Minibinder variants against a DUF2116 family Zn-ribbon domain-containing protein

The target is a DUF2116 family Zn-ribbon domain-containing protein from Bacteroidota.

Target sequence: MAGNCLECGVELFGRKDKKYCSDHCRNTHHNRQNSYETNYIRKVNGILRKNRRILESIAPKGKGKTKKENLQKAGFDFAYYTNTYTTKENKTYYYCYDYAYLDIDKGWYAIVKKKEWVD

Starting binder sequence: ESIIEIFLKIFNFLDKIKDKIIKEIKKRVKSKKEANRLINRVYDIYEKMEDILEELKEKLLKQ

This is the structural model for those sequences.
């Protein structure tokens, strides 16, 4: 027994694996899914951009230090970063694109900008 | 006040307005489909504004 169209809900007839009543409903359903997923990705990217701007504001010349409290007051979201790099000394840099933050103990963070120049 | 600090304030203001508009869309627009479409358009506008402002900031920093 065929089910119902995943988009409009009308009863389907024919093959039991049929999911949509028409190409229109199939396309509408896929477009709605892409719009929701795109909005979620854009939300996350917005958080990452904000984090990067906060780091830049503290370290405008690419190197700086700040207390965790200052990052928190600025609205920094520690849950969002793009990638990490862990040194041989077991120190982990958290990157928001080209700016990184590193816990240097006692409630302080070091901030560094990734160098673009390569030997 | 530095150029970077001025622009950070601008970006923060825009971010707050964006969040407020998105919240109002979710409250007032009953169809999830239409709400998601409208939110997508809000991100289109704000991302373009941020890109232009970033470009302006970088140009001013090079002066």
């Amino acid at each position: 027994m065929a089910g119902n169209c995943l988009e409009c809900g009308v009863e389907l007839f024919g093959r039991k694996d049929k999911k949509y009543c028409s190409d229109h409903c199939r396309n509408t359903h896929h477009n709605r899914q892409n719009s929701y997923e795109t909005n979620y990705i854009r939300k996350v990217n917005g958080i990452l951009r904000k984090n990067r701007r906060i780091l830049e504001s503290i370290a405008p010349k690419g190197k700086g230090k700040t207390k965790k409290e200052n990052l928190q007051k600025a609205g920094f979201d520690f849950a969002y970063y793009t990638n990490t790099y862990t040194t041989k000394e077991n120190k982990t840099y958290y990157y928001c694109y080209d700016y990184a933050y590193l816990d240097i103990d006692k409630g302080w963070y070091a901030i560094v900008k990734k160098k673009e120049w390569v030997d | 006040e530095s150029i970077i600090e001025i622009f950070l304030k601008i970006f923060n203001f825009l971010d707050k307005i964006k969040d407020k508009i998105i919240k109002e869309i979710k409250k007032r627009v009953k169809s999830k489909k239409e709400a998601n479409r409208l939110i997508n358009r809000v991100y289109d506008i704000y991302e373009k504004m941020e890109d232009i402002l970033e470009e302006l900031k970088e140009k001013l920093l090079k002066q």

All structures and binding effects described here are computed, and only experiments could confirm them.

1. The first variant combines I4V and E54F. In the binder's first helix, Ile4 rests against target Glu56, Ser57 and Pro60; in its second, Glu54 forms a salt bridge with target Arg53. The variant underperforms the starting design in silico. It yields no reliable bound structure, so its contacts cannot be read. Shortening one side chain and removing the other's charge could each be costly, but their effects cannot be separated. The starting sequence remains the working design.

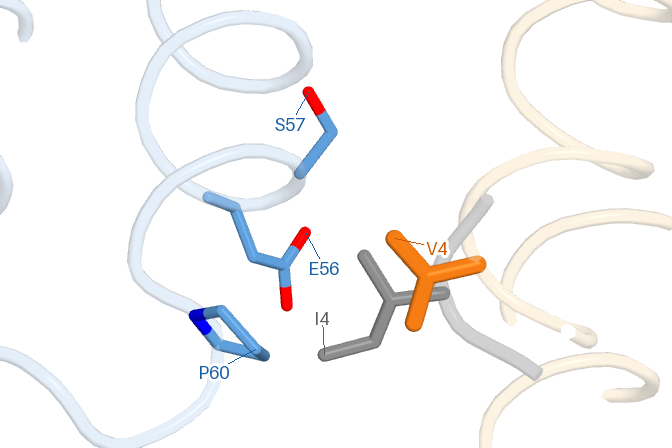
The I4V substitution near target Glu56, Ser57 and Pro60, with the old side chain in gray, the new one in orange and target residues in blue. Only one of the repeated predictions is pictured each time, with dashes for its possible hydrogen bonds; the text goes by what most predictions agree on, which may be fewer bonds.

2. Next come I4Y and N40S. Binder Ile4 lies against target Glu56, Ser57 and Pro60, while Asn40, on the second helix, has a backbone hydrogen bond with target Arg42. The predicted effect is positive. Tyr4 covers the same patch as isoleucine, Ser40 keeps the backbone bond and adds further hydrogen bonding to Arg42, and binder Leu8 now reaches target Ile54. A broader ring or a better placed hydroxyl could account for the gain. Both substitutions enter the working design.

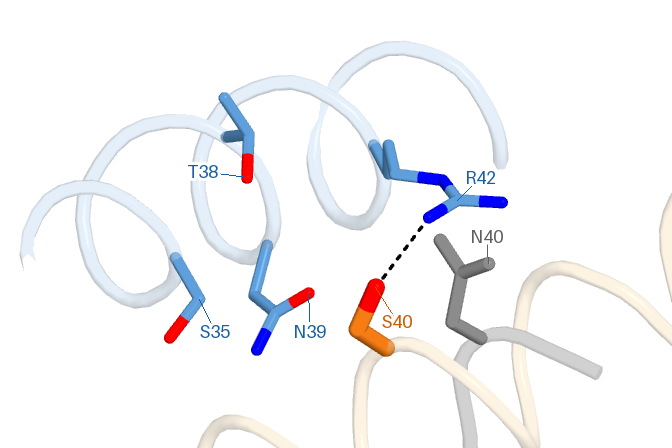
The N40S substitution with target Ser35, Thr38, Asn39 and Arg42.

3. K33Y replaces a second-helix lysine that lies against target His29 and hydrogen bonds to it. The variant performs about as well as the working design in silico. Tyr33 settles against target Thr28 and Arg32 instead, apparently trading one set of contacts for another of similar value. Lys33 stays.

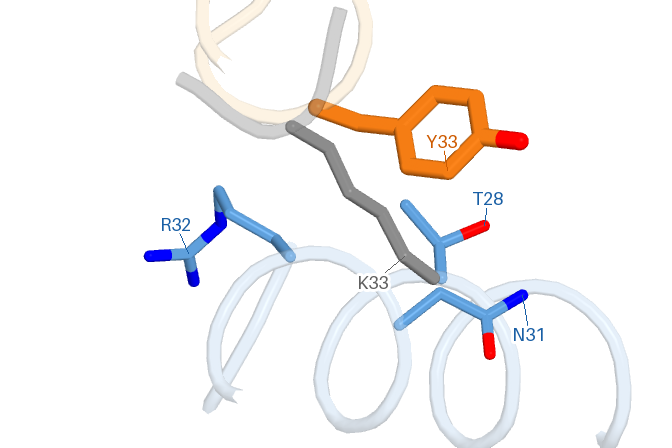
The K33Y substitution near target Thr28, Asn31 and Arg32, with the old binder superimposed on the new pose.

4. Binder Asn36 touches target Tyr36 and has a backbone hydrogen bond with target Asn39. With N36T, predicted binding is essentially unchanged. Threonine preserves both interactions and also meets target Ser35. The backbone bond seems not to need the asparagine side chain, which would explain the tolerance. The substitution is not carried forward.

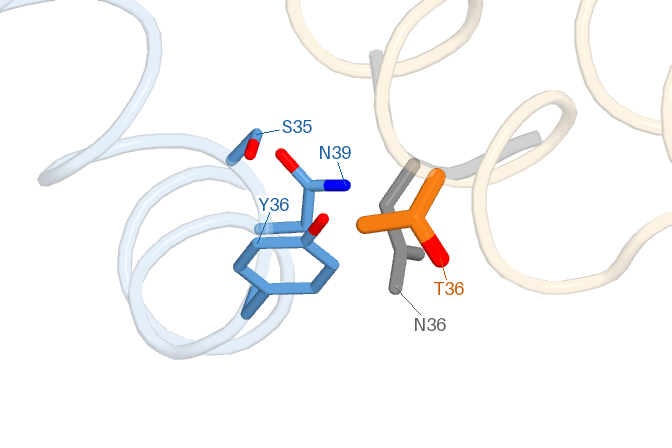
The N36T substitution with target Ser35, Tyr36 and Asn39.

5. Y43T changes a second-helix tyrosine that lies across target Asn39, Arg42 and Lys43. This variant is expected to be a weaker binder. Thr43 reaches only Arg42. An aromatic ring can spread over the long hydrocarbon portions of arginine and lysine, and threonine is probably too short to cover that surface. The working design keeps Tyr43.

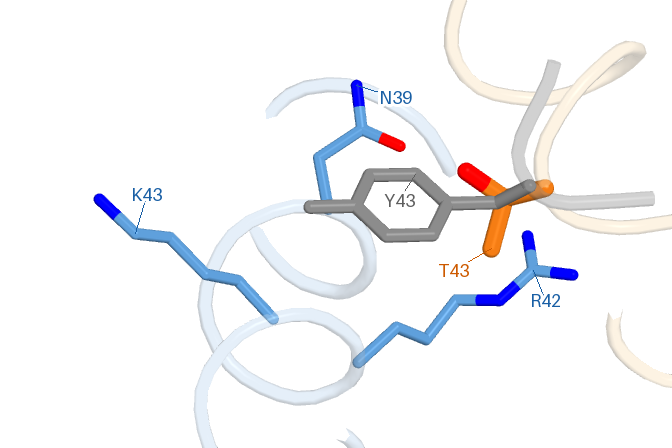
The Y43T substitution with target Asn39, Arg42 and Lys43.

6. K26E reverses the charge of a first-helix residue that has no persistent contact with the target. The variant outperforms the working design in silico. Glu26 makes no lasting contact either, so the interface does not explain the result. A more negative binder may suit this target's many lysines and arginines, or the change may favor the binder's own fold. Glu26 joins Tyr4 and Ser40 in the working design.

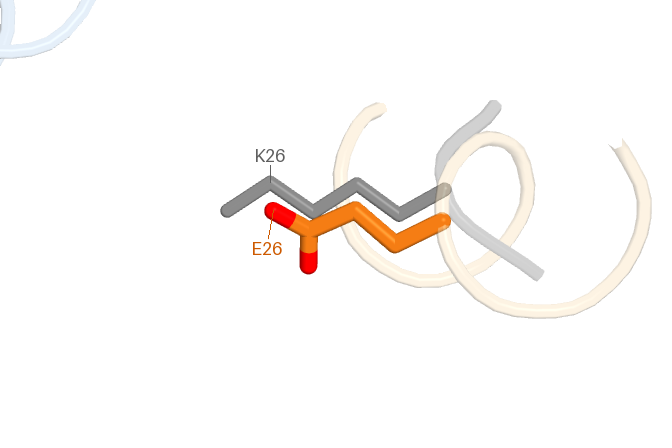
The K26E substitution, with no target residue near enough to be drawn.

7. E47Y and E50Q alter neighboring turns of the second helix. Binder Glu47 forms a salt bridge with target Arg42, and Glu50 pairs with target Arg49 and Arg53 while also resting against Arg49. Together the substitutions have a negative predicted effect. Tyr47 hydrogen bonds to the target backbone at Arg42 and Gly46 and lies against Arg42 and Arg49; Gln50 hydrogen bonds to Arg49 and Arg53. These neutral contacts probably fail to replace the charge attraction, though the loss cannot be assigned to either position alone. Both glutamates stay.

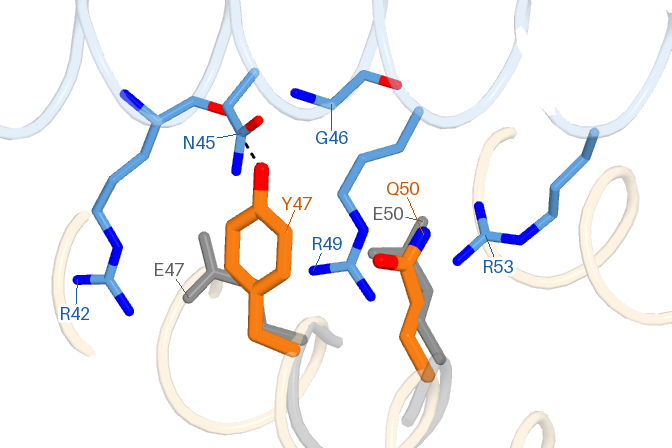
The E47Y and E50Q substitutions with target Arg42, Asn45, Gly46, Arg49 and Arg53.

8. S40N restores the starting residue where binder Ser40 hydrogen bonds to target Arg42, both through the backbone and beyond it. The reversion underperforms in silico. Asn40 keeps the backbone bond but exchanges the additional Arg42 interaction for a hydrogen bond to target Asn39. The compact hydroxyl seems better suited to this spot than the longer amide. Because only position 40 changes, this variant supports a contribution from serine independent of the I4Y that accompanied it. Ser40 is retained.

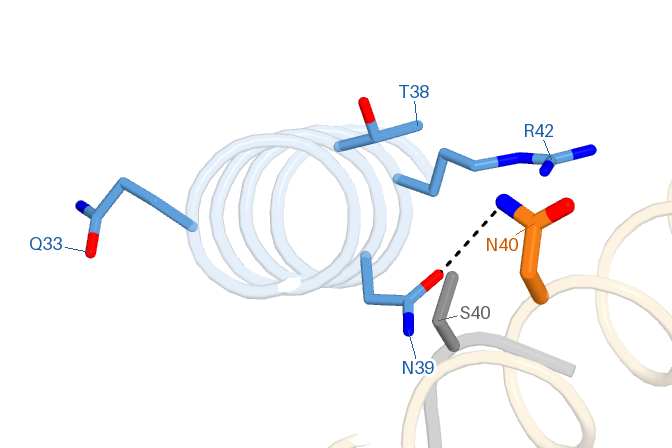
The S40N substitution with target Gln33, Thr38, Asn39 and Arg42.

9. In F11S, the residue replaced is a first-helix phenylalanine resting on target Arg53. The predicted effect is neutral. Ser11 still touches Arg53, although binder Glu50 loses its contact and salt bridge with target Arg49, and binder Glu54 loses its salt bridge with Arg53. The contacts do not explain why these losses cost so little, but the ring appears dispensable in this setting. The working design keeps Phe11.

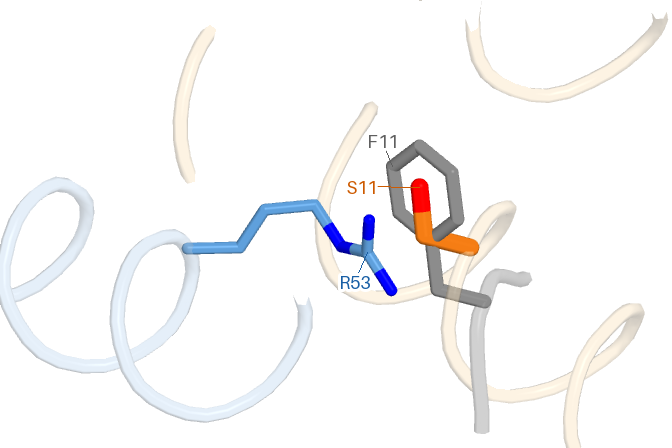
The F11S substitution beside target Arg53.

10. This variant pairs L8I with Y43P. Binder Leu8 sits against target Arg53 and Ile54, and Tyr43 against target Arg42 and Lys43. It is expected to be a much weaker binder. Ile8 keeps the leucine's partners and adds target Ser57, while Pro43 touches only Arg42. Binder Asp44 gains contact with Arg42, but binder Asn36 and Ile39 lose their hold on the target's Tyr36 and Asn39 region. Proline lacks the backbone NH that a helix needs, so distortion of the second helix is a plausible cause, though a cost from L8I cannot be excluded. Neither substitution is kept.

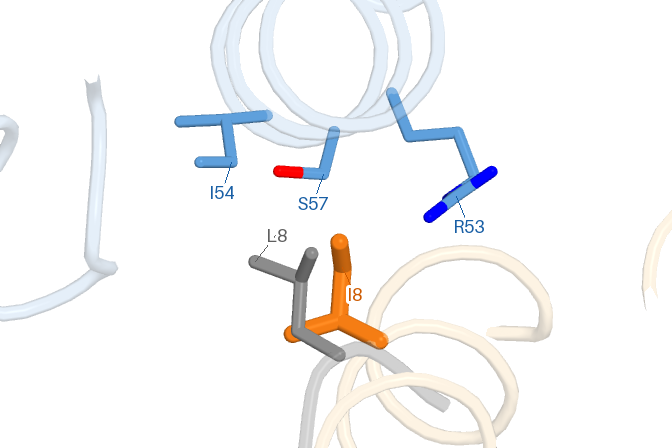
The L8I substitution with target Arg53, Ile54 and Ser57.

11. R37K exchanges one positive side chain for another on the second helix, where Arg37 only grazes target Asn34. The variant is level with the working design in silico. Lys37 brushes the same residue just as lightly, and with charge and contact both preserved there is little reason for a difference. Arg37 remains.

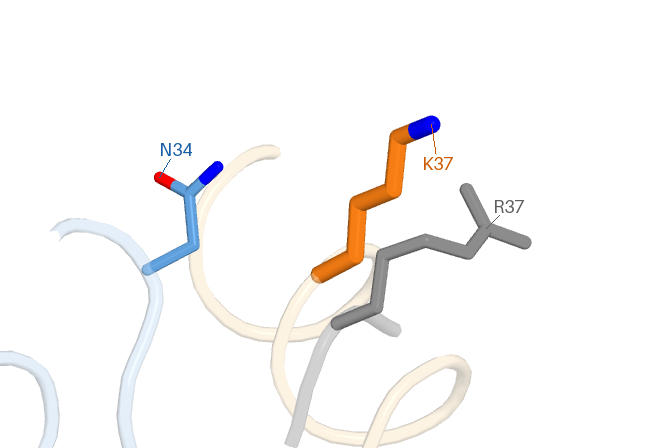
The R37K substitution near target Asn34.

12. Toward the end of the second helix, binder Lys57 forms a salt bridge with target Glu56. Substituting it, in K57N, has a negative predicted effect. Asn57 makes only marginal contact with Glu56, and binder Leu8 comes away from target Arg53 and Ile54. Binder Glu54 gains a salt bridge with target Arg49 and no longer sits close to Glu56, yet this does not compensate. Lysine's reach and positive charge probably help secure this end of the interface, and it stays.

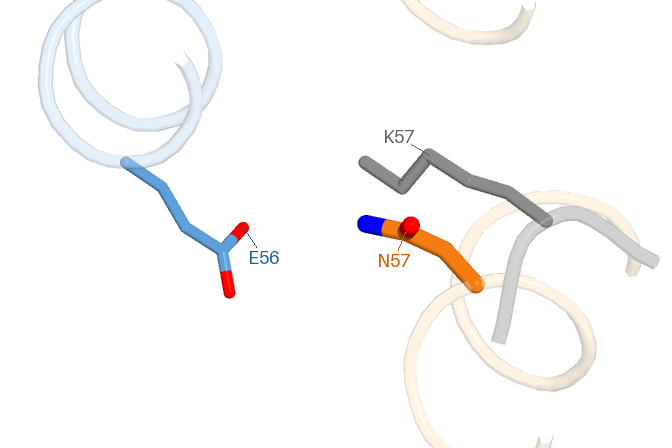
The K57N substitution beside target Glu56.

13. R37H returns to the binder arginine that lightly touches target Asn34. The variant is expected to bind about as well as the working design. His37 skims target Thr28 and Ser35, while binder Ser40 gives up its additional hydrogen bond to target Arg42 and gains a backbone bond with target Asn39. The changes may offset each other, and the histidine is not adopted.

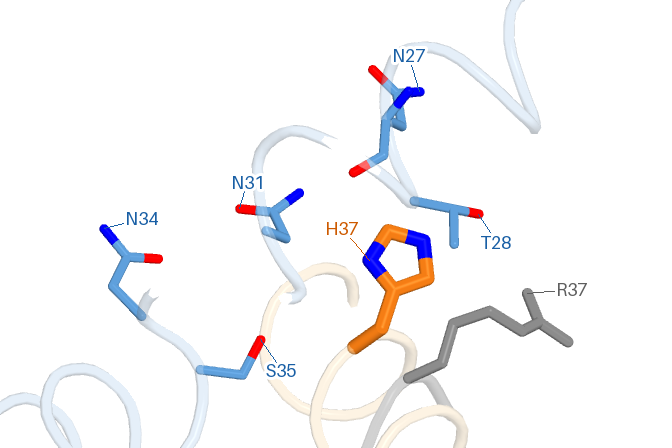
The R37H substitution with target Asn27, Thr28, Asn31, Asn34 and Ser35.

14. N36I puts a hydrophobic side chain in place of binder Asn36, which contacts target Tyr36 and has a backbone hydrogen bond with target Asn39. In silico, performance holds steady. Like threonine, isoleucine keeps these interactions and adds contact with target Ser35. Side-chain polarity seems to matter little here as long as the backbone stays in place. Asn36 is retained.

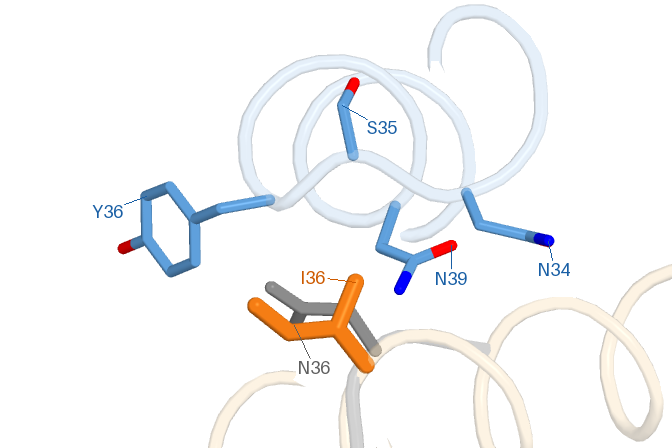
The N36I substitution with target Asn34, Ser35, Tyr36 and Asn39.

15. R37M is combined with E58D. Binder Arg37 has only glancing contact with target Asn34, and binder Glu58 lies near the similarly charged target Glu56. The pair has no appreciable predicted effect. Met37 grazes target Ser35, the shorter Asp58 has no lasting target contact, and binder Lys33 now touches target Arg32. Moving the acid away might be expected to ease repulsion, but no net benefit appears in this combination. The working design is unchanged.

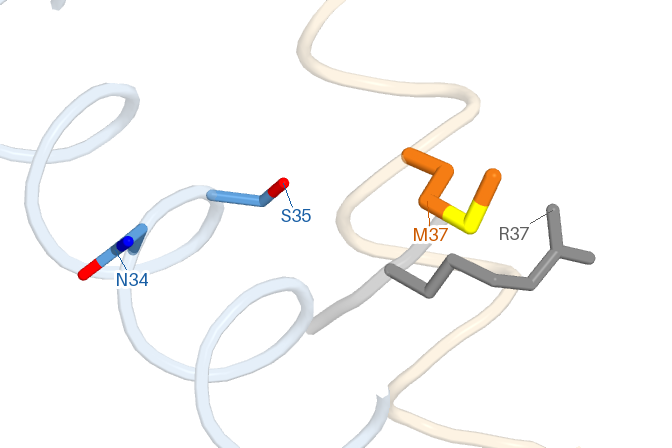
The R37M substitution near target Asn34 and Ser35.

16. Y43E introduces an acid where binder Tyr43 rests on target Arg42 and Lys43. The variant underperforms by a wide margin in silico. Glu43 touches only Arg42 and forms no salt bridge, despite its positive neighbors. Binder Ser40 gains a backbone bond with target Asn39, and binder Glu50 no longer rests against target Arg49. As with threonine and proline, contact with Lys43 disappears, suggesting that this position needs the ring's broad surface more than a complementary charge. Tyr43 stays.

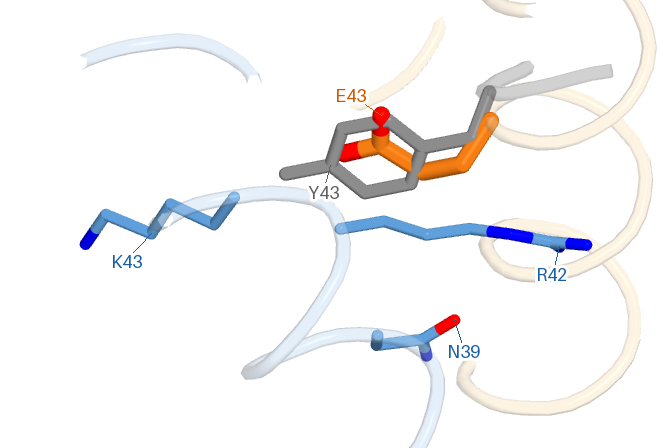
The Y43E substitution with target Asn39, Arg42 and Lys43.

17. N12L changes a first-helix asparagine that only just reaches target Lys50 and Ala74. This variant is expected to be a stronger binder. Leu12 settles against both residues, although binder Glu50 stops resting against target Arg49. Leucine probably offers a better nonpolar match to the alanine methyl group and the hydrocarbon stem of the lysine, and it also favors helix formation more than asparagine does. Leu12 enters the working design.

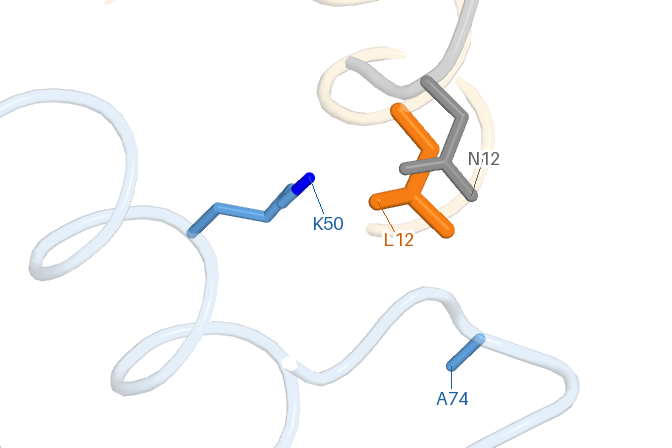
The N12L substitution with target Lys50 and Ala74.

18. K33H replaces binder Lys33, which makes no consistent target contact in the current working design. The predicted effect is negligible. His33 lies against target Arg32, but as with tyrosine, a ring at this apparently peripheral position brings no clear advantage. The lysine is kept.

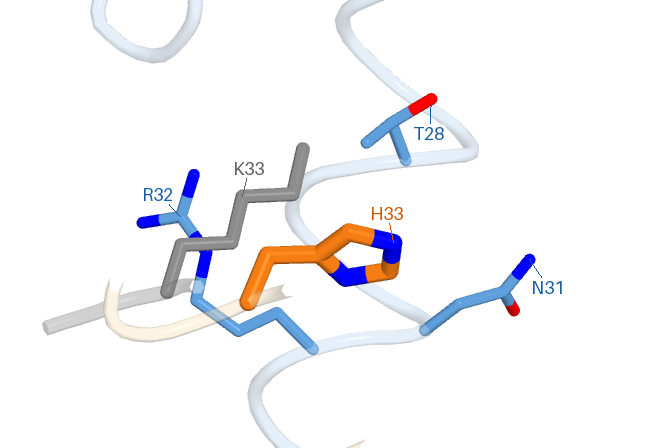
The K33H substitution with target Thr28, Asn31 and Arg32.

19. K33H is now paired with R41I, also on the second helix. Neither Lys33 nor Arg41 of the binder holds a stable contact with the target. The variant roughly matches the working design in silico. Neither new side chain engages the target, and binder Leu12 loses touch with target Ala74. Removing these positive charges brings no gain, which cautions against reading K26E as a general rule about net charge. Neither substitution is carried forward.

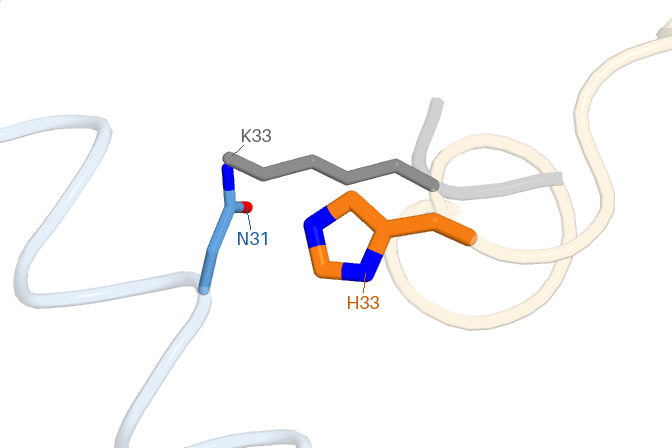
The K33H substitution near target Asn31.

The best design overall is the one from variant 17, carrying I4Y, N12L, K26E and N40S. It is expected to be a much stronger binder than the starting design, and its interface is modelled with confidence.

Final binder sequence: ESIYEIFLKIFLFLDKIKDKIIKEIEKRVKSKKEANRLISRVYDIYEKMEDILEELKEKLLKQ

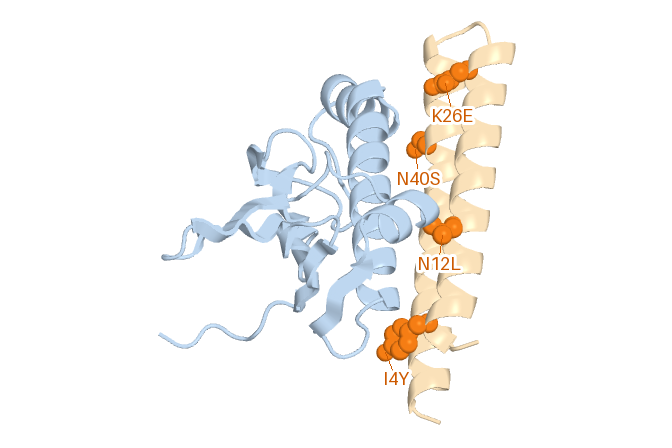
The whole final complex, with the target in pale blue, the binder in pale orange and the side chains that differ from the start as orange spheres.

Against this target, the predictions favor a binder that combines broad packing with well placed charges. On the binder's second helix, they favor a large aromatic residue at position 43, where tyrosine covers target Asn39, Arg42 and Lys43, and a small hydroxyl at position 40 beside target Arg42. Binder Asp44 and Glu47 pair with target Arg42, Glu50 and Asp51 with target Arg49, and Glu50 and Glu54 with target Arg53. Keeping this acidic face is favored, although its members were not substituted singly. Position 57 does better with a long positive side chain directed at target Glu56.

On the binder's first helix, the predictions favor leucine at position 12 against target Lys50 and Ala74, with binder Asp15 also pairing with Lys50 in the final model. Binder Leu8 lies on target Arg53, Ile54 and Ser57, and Tyr4 on target Glu56 and Pro60, though the tyrosine's own contribution was never isolated. Away from the interface, glutamate is preferred to lysine at binder position 26 for reasons the contacts do not reveal.

Binder positions 11, 33, 36 and 37 tolerate the substitutions tried without a predicted gain. The changes to avoid, by these predictions, are a small, acidic or helix-breaking residue at position 43, asparagine at position 40 or 57, neutralizing Glu47 and Glu50 together, and combining I4V with E54F.